Our target is a prophage protein from Enterobacterales. The site we are looking at combines helices carrying hydrophobic side chains with neighbouring strands and loops that offer hydrogen bonds.

Here is the target sequence: MTSVLNIDEQLSNVQAVMTALRAMNATVHSVMLKGSQPVIRIARNGHCAKLIENGVARYVLNGVNNNGRFRQGEFEQHGCRIIWSESLH

And here is the starting binder, a nanobody: QVQLVETGGGLVQPGGSLRLSCAASGFSIGYSNMGWARQVPGKGLEWVSRITVLGLIDYQDSVKGRFTISRDNAKSTVYLQMNSLKPEDTAVYYCAKIFWVYGGLRTLWGQGTQVTVSS

The predicted pose of the binder on its target:
Amino acid sequence: MTSVLNIDEQLSNVQAVMTALRAMNATVHSVMLKGSQPVIRIARNGHCAKLIENGVARYVLNGVNNNGRFRQGEFEQHGCRIIWSESLH
Amino acid sequence: QVQLVETGGGLVQPGGSLRLSCAASGFSIGYSNMGWARQVPGKGLEWVSRITVLGLIDYQDSVKGRFTISRDNAKSTVYLQMNSLKPEDTAVYYCAKIFWVYGGLRTLWGQGTQVTVSS
Repeated sequence: MTSVLNIDEQLSNVQAVMTALRAMNATVHSVMLKGSQPVIRIARNGHCAKLIENGVARYVLNGVNNNGRFRQGEFEQHGCRIIWSESLH
Repeated sequence: QVQLVETGGGLVQPGGSLRLSCAASGFSIGYSNMGWARQVPGKGLEWVSRITVLGLIDYQDSVKGRFTISRDNAKSTVYLQMNSLKPEDTAVYYCAKIFWVYGGLRTLWGQGTQVTVSS
């Protein structure tokens, strides 16, 4: 695996992805720059189900929060992980 | 049923242009990672260009500036505009959908369209 991109390169990638997400009317909740690649958390929206259906995104079974069990959807674009959470009541 | 059908190949002189089309059915190309690959005689299959669901694009170095990938979501069609064609571009060109299923990452290929660049 190539080495981790420097912080400036990571921020440039995040900017490109956020611009594209805004064009899709996705709401960005947070960006985390820890680890080997940025993690962008978005609000669940109507695109998420279609991304799963068409094989771009996948669910990762995750833990429990104050509202019960939840799962995380995720996909990768341009060196960034894009994630969202769904309740499994 | 999910299907990809390529058209637009043919015989062209060096320096010429062709536009390949990939008609997709059974899924939304707007919510898919799509691309073009080619099978060059005597070599393996190689990626030419990819367009992601977010509209981010990459190209093989040897085609940058000459080839352009695009899509029309309303027509469910992905295009490859090939300009300044060279004999080394001669290949069967395949449209591809790249996607996750149980068991990992998979690629769905079309039937291919022949491009021949020759005097």

Every structure and every effect on binding that follows is computed, not measured. Residues are numbered sequentially along each chain, without an antibody scheme. Each trial changes the best binder so far, which we call the reference, and is compared with it.

## Trial 1: Position 53

We begin in CDR2 with Val53 to Ile. The valine rests against the target's Leu51 and Val56. This change is expected to reduce affinity. The variant cannot be placed on the target with confidence, so crowding by the extra methyl group is only a guess.

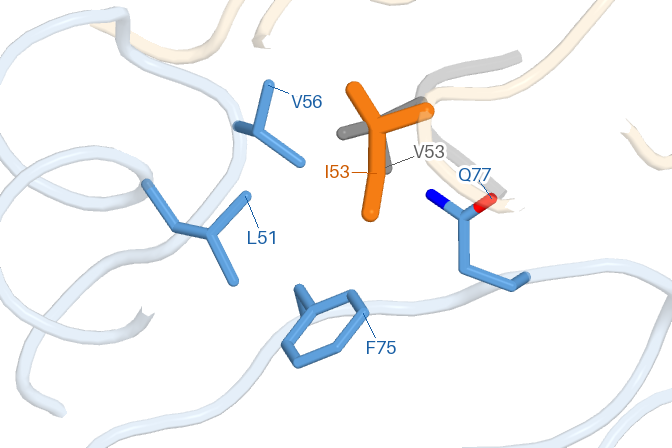
Val53 to Ile near target Leu51 and Val56, with the old side chain gray, the new one orange and target residues blue. Each close-up shows one of several predicted models, with close polar atoms joined by dashes; some don't hold up in repeat predictions, and the text doesn't count them.

## Trial 2: Position 28

In CDR1, Ser28 only grazes the target's Asn54. Changing Ser28 to Gln leaves predicted affinity about the same. Glutamine hydrogen-bonds to Asn54 through both backbone and side chain, but those bonds may merely replace ones to water. We keep serine.

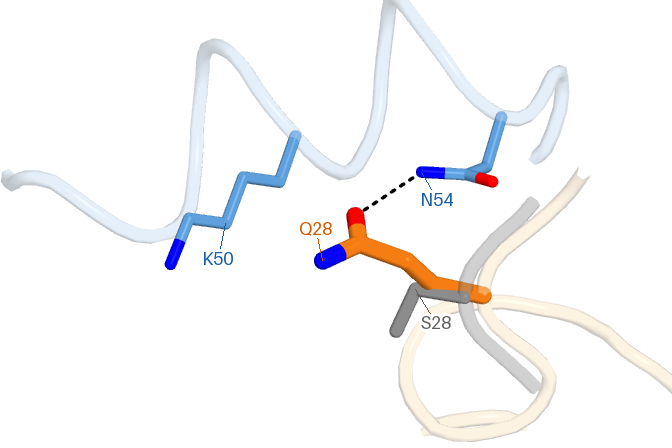
Ser28 to Gln beside target Lys50 and Asn54.

## Trial 3: Position 52

Next comes Thr52 to Glu in CDR2, where threonine lies against the target's Gln77 and hydrogen-bonds to it. The variant greatly outperforms the reference in silico and takes its place.

Glutamate still touches Gln77 but bonds to the backbone of target His78, while the binder's Val53 gains a backbone hydrogen bond to Gln77. The longer side chain probably reaches an anchor that helps seat the loop.

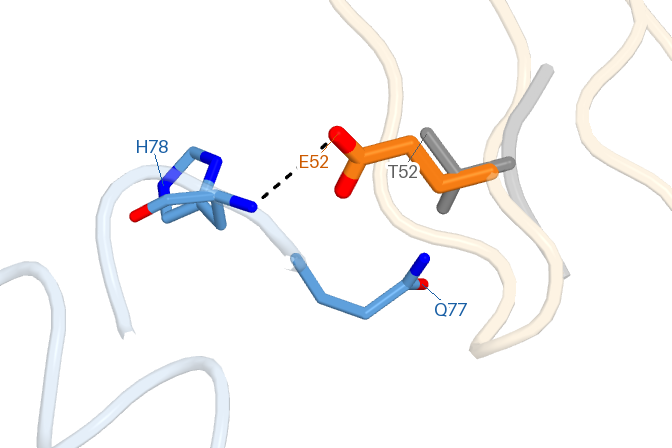
Thr52 to Glu with target Gln77 and His78.

## Trial 4: Positions 32 and 54

Now we pair Ser32 to Lys in CDR1 with Leu54 to Ile in CDR2. The serine brushes target Asn54 and Val56; the leucine nestles among target Ala20, Leu21, Met24, Phe75 and Gln77. Together, the changes are expected to reduce affinity.

Lysine gains a hydrogen bond to Asn54. Isoleucine keeps a backbone bond to Gln77 and picks up target Val17, but loses Leu21 and Phe75. Its branching may fit this hydrophobic patch poorly, though we cannot separate the two changes.

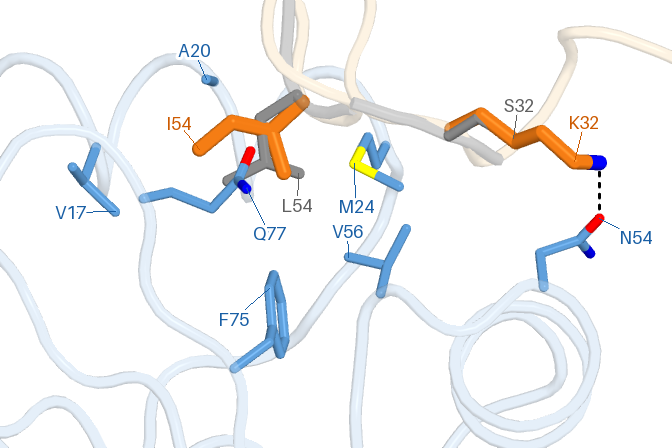
Ser32 to Lys and Leu54 to Ile with target Val17, Ala20, Met24, Asn54 and Gln77.

## Trial 5: Position 28

In the current reference, the backbone of Ser28 hydrogen-bonds to target Asn54. With Ser28 to Asp, the design performs about equally in silico. Aspartate hardly meets Asn54, suggesting that the bond contributes little, and serine stays.

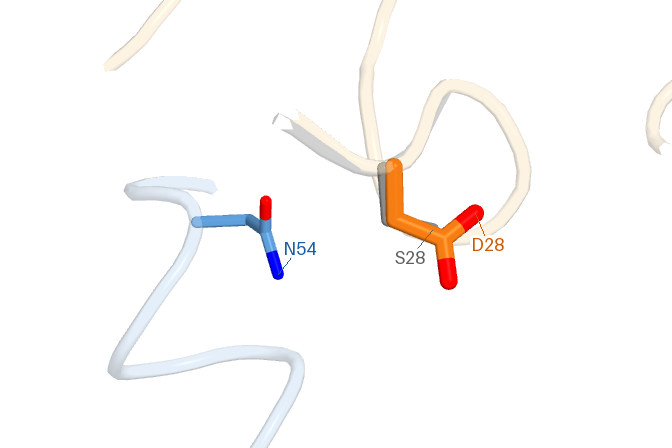
Ser28 to Asp next to target Asn54.

## Trial 6: Position 52

What about Glu52 to Asn? The glutamate leans on target Gln77 and bonds to the His78 backbone. This change is expected to reduce affinity sharply.

Asparagine bonds to Gln77 instead. The binder's Val53 loses its backbone bond, and its Leu54 trades target Leu21 and Met24 for Val17. A shorter side chain here seems to unsettle its neighbours.

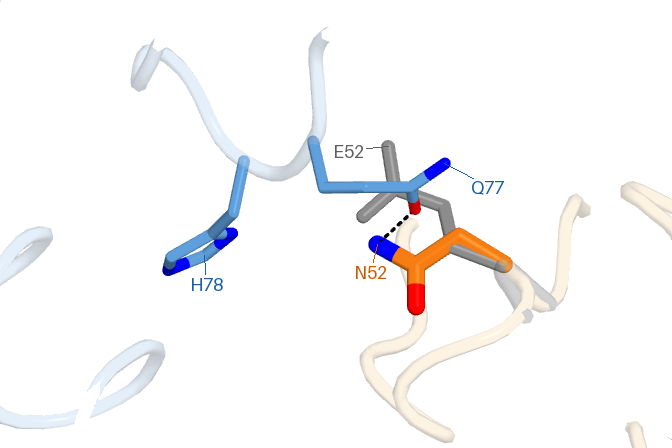
Glu52 to Asn with target Gln77 and His78.

## Trial 7: Position 100

Turning to CDR3, we have Trp100 to Phe. Tryptophan lies against target Arg58 and shares a backbone-to-backbone hydrogen bond with Gly55. Predicted affinity is essentially unchanged. Phenylalanine preserves both interactions, so a smaller aromatic ring appears sufficient. The reference retains tryptophan.

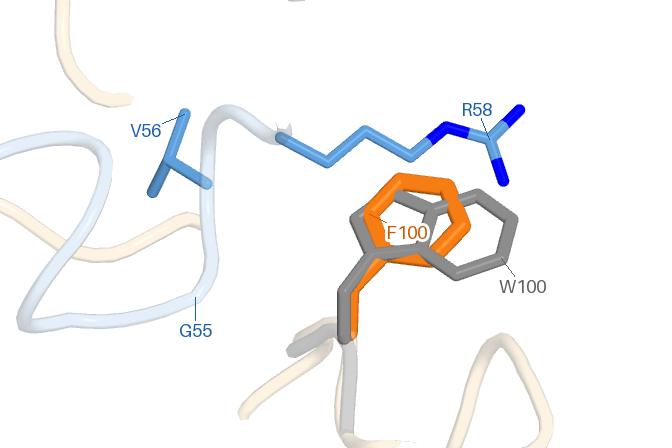
Trp100 to Phe near target Gly55, Val56 and Arg58.

## Trial 8: Positions 52 and 58

This trial combines Glu52 to Asn with Asp58 to Ser, both in CDR2. Glutamate engages target Gln77 and His78, while the aspartate has no lasting partner on the target. In silico, the pair underperforms by a wide margin.

Ser58 makes no steady contact either. The His78 bond disappears, as do the backbone bonds from binder Val53 and Leu54 to Gln77. Given trial 6, Asn52 could account for the drop.

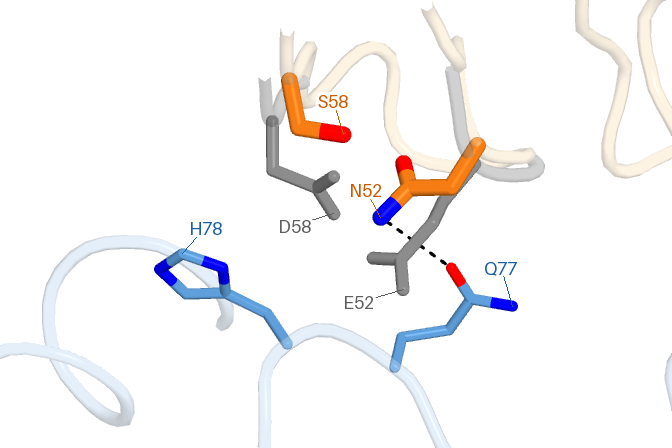
Glu52 to Asn and Asp58 to Ser, shown with target Gln77 and His78.

## Trial 9: Positions 101 and 102

Back in CDR3, we change Val101 to Ser and Tyr102 to Arg. Neither original residue touches the target consistently. The pair is expected to enhance affinity, and both changes enter the reference.

The new residues also lack steady contacts, but the binder's Lys97 now hydrogen-bonds to the backbone of target Asn54. The effect may be indirect, through loop shape, and we cannot credit either change alone.

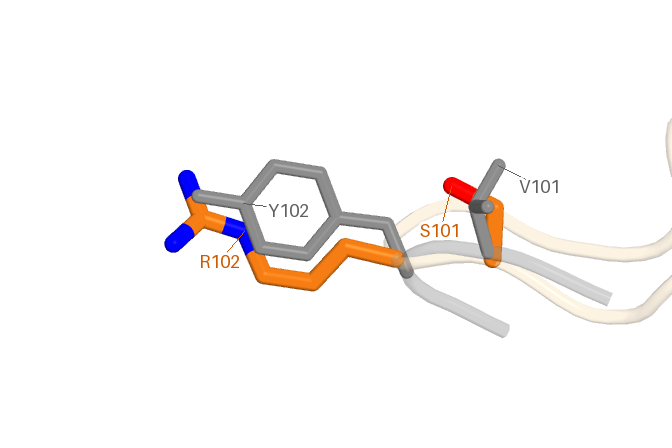
Val101 to Ser and Tyr102 to Arg, with no target residue near enough to draw.

## Trial 10: Positions 31 and 99

Here Tyr31 to Phe in CDR1 accompanies Phe99 to Asp in CDR3. Tyrosine hydrogen-bonds to target His47 and lies along His47, Lys50, Leu51 and Asn54; Phe99 covers target Gly55. The variant underperforms the reference in silico.

Lacking the hydroxyl, Phe31 loses the His47 bond and also leaves Leu51. Asp99 still touches Gly55, and some packing is gained elsewhere. The missing hydroxyl, the new interface charge or both could be responsible.

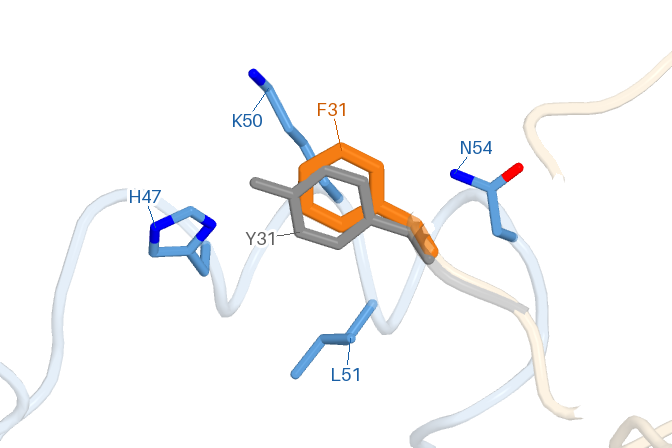
Tyr31 to Phe against target His47, Lys50, Leu51 and Asn54.

## Trial 11: Position 52

Glu52 to Asp keeps the charge but shortens the side chain that contacts target Gln77 and His78. The design strongly underperforms in silico.

Aspartate touches Gln77 without bonding to His78. Binder Val53 and Leu54 lose their backbone bonds to Gln77, and Leu54 leaves target Leu21. Alongside threonine and asparagine, this suggests that glutamate's reach matters and charge alone is insufficient.

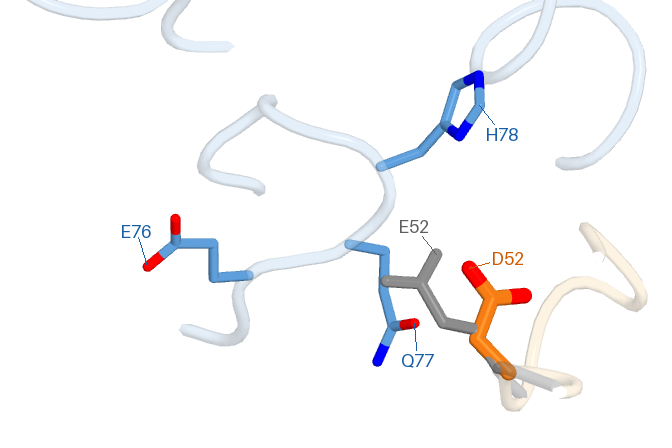
Glu52 to Asp with target Glu76, Gln77 and His78.

## Trial 12: Positions 31 and 32

Consider Tyr31 to Glu with Ser32 to Gly. The tyrosine spans the target helix from His47 to Asn54, while serine skims target Asn54 and Val56. These changes are expected to reduce affinity greatly.

Glu31 offers just a hydrogen bond to Asn54, Gly32 only grazes Val56, and binder Ser28 and Lys97 lose their bonds to Asn54. Losing the ring's packing is a plausible cause, though glycine's flexibility may contribute.

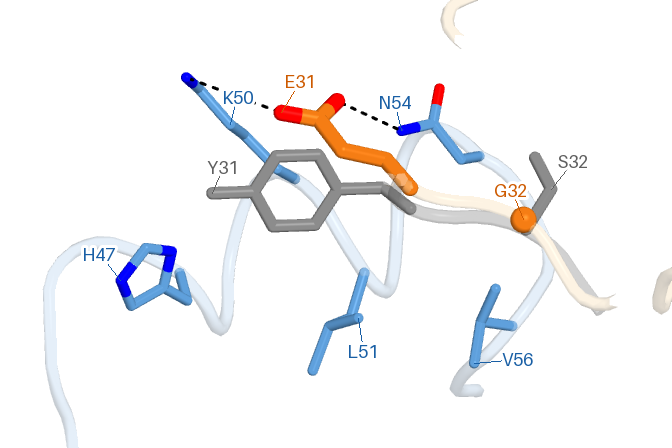
Tyr31 to Glu and Ser32 to Gly near target His47, Lys50, Leu51, Asn54 and Val56.

## Trial 13: Position 28

We revisit Ser28 to Asp in the updated reference, where serine's backbone still bonds to target Asn54. The two designs are roughly level in silico. This time the bond survives and CDR2 gains packing on target Phe75 and Gln77, without evident benefit. Serine remains.

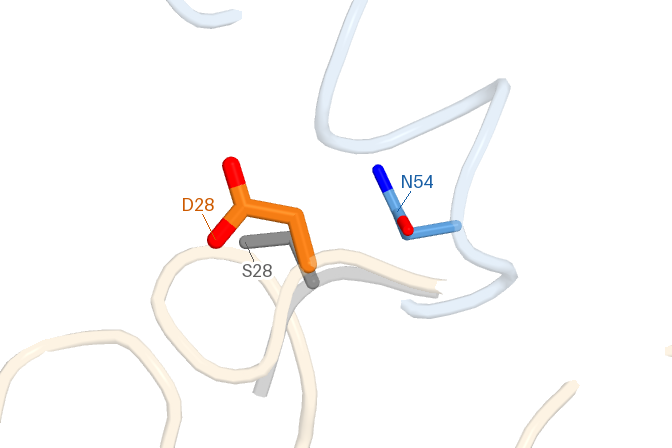
Ser28 to Asp beside target Asn54.

## Trial 14: Position 33

Asn33 to Met replaces a CDR1 residue that hydrogen-bonds to target Gln77. In silico, this variant underperforms heavily. Methionine loses that bond and makes only glancing contact with target Val56. The polar amide probably gives Gln77 a partner that a hydrophobic chain cannot replace.

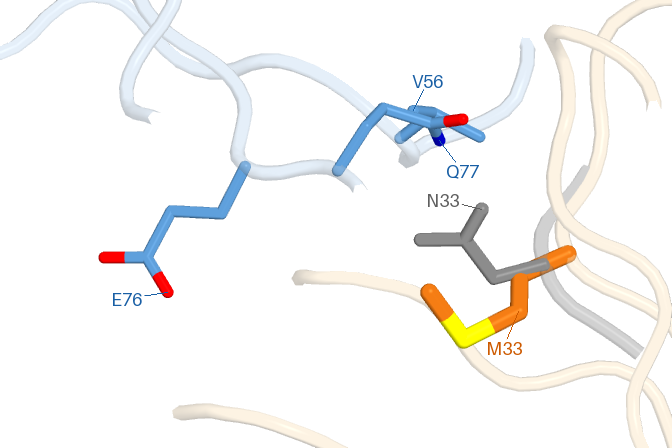
Asn33 to Met with target Val56, Glu76 and Gln77.

## Trial 15: Position 31

Now take Tyr31 to Asn by itself, replacing the ring that meets target His47, Lys50, Leu51 and Asn54. We expect it to reduce affinity, going by the prediction.

Asparagine retains only Lys50 and Asn54, and binder Ser28 and Lys97 again lose their bonds. This isolated change supports the idea that tyrosine's length and ring suit the helix.

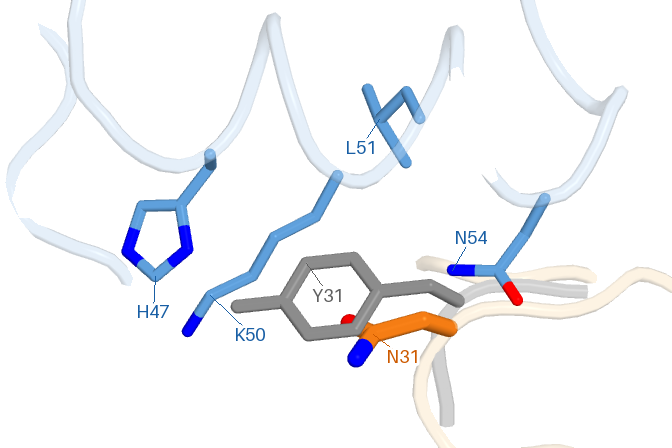
Tyr31 to Asn against target His47, Lys50, Leu51 and Asn54.

## Trial 16: Position 56

In CDR2, Leu56 sits against target Ala16, Val17 and His78. Changing Leu56 to Ile makes no appreciable difference to predicted affinity. Isoleucine touches the same residues, so branching seems unimportant here, and the change is not kept.

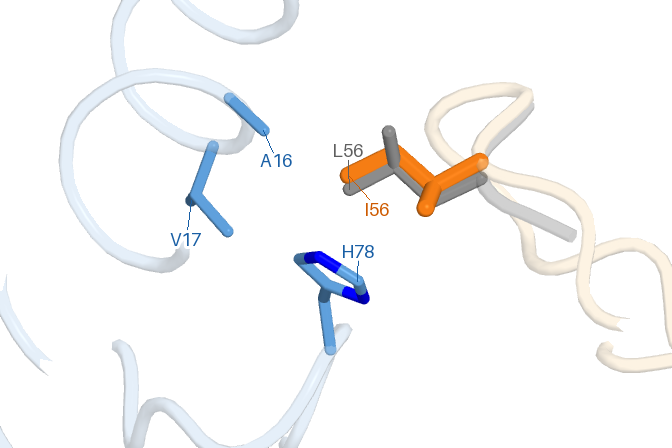
Leu56 to Ile near target Ala16, Val17 and His78.

## Trial 17: Position 28

Ser28 to Thr adds a methyl group where the binder's backbone bonds to target Asn54. Affinity is expected to hold steady, and the reference stands. That bond persists, although binder Lys97 loses its own to Asn54. The side chain at position 28 seems to matter little.

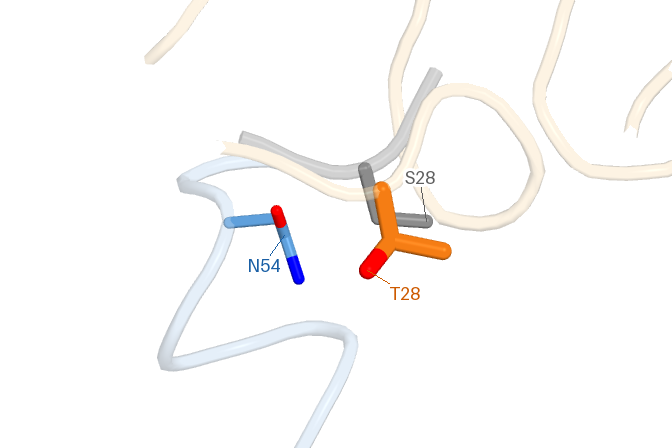
Ser28 to Thr next to target Asn54.

## Trial 18: Position 56

Leu56 to Phe puts an aromatic ring where leucine meets target Ala16, Val17 and His78. The change is expected to enhance affinity greatly, and it joins the reference.

Phenylalanine keeps those partners and also reaches target Ala20. Its broad ring probably covers hydrophobic surface beside the small alanines that neither leucine nor isoleucine fills.

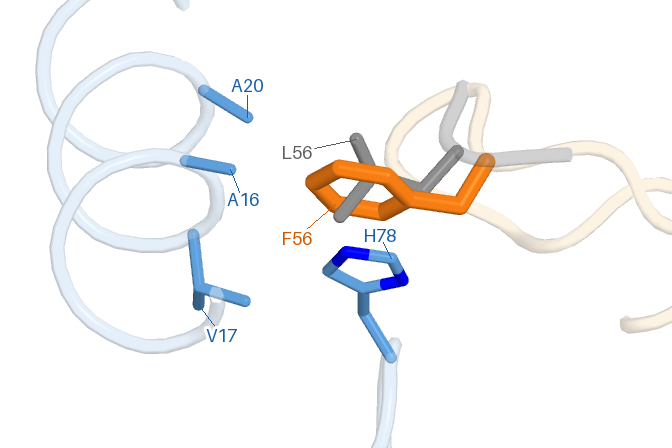
Leu56 to Phe with target Ala16, Val17, Ala20 and His78.

## What this target wants

The best design carries Thr52 to Glu, Leu56 to Phe, Val101 to Ser and Tyr102 to Arg. It far outperforms the start in silico, with a confidently predicted interface.

Here is its sequence: QVQLVETGGGLVQPGGSLRLSCAASGFSIGYSNMGWARQVPGKGLEWVSRIEVLGFIDYQDSVKGRFTISRDNAKSTVYLQMNSLKPEDTAVYYCAKIFWSRGGLRTLWGQGTQVTVSS

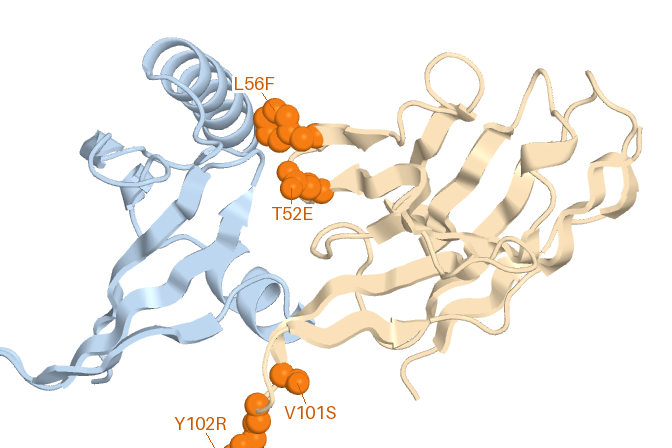
The final complex, with the target pale blue, the binder pale orange and side chains that differ from the start as orange spheres.

The predictions favor a CDR2 that combines polar anchoring with hydrophobic packing. Glu52 reaches the target's His78 backbone, Val53 and Leu54 fit hydrophobic patches while their backbones bond to target Gln77, and the large ring of Phe56 covers the helix around target Ala20.

In CDR1, they favor Tyr31 along the target's His47 helix and Asn33 as a polar partner for Gln77, while position 28 tolerates every residue tried. In CDR3, Phe99 rests on target Gly55, either tryptophan or phenylalanine serves at position 100, and Ser101 and Arg102 are favored as a pair.

Finally, the predictions argue against shortening Glu52, replacing Tyr31 with a small polar residue, or putting methionine at position 33 or isoleucine at position 53.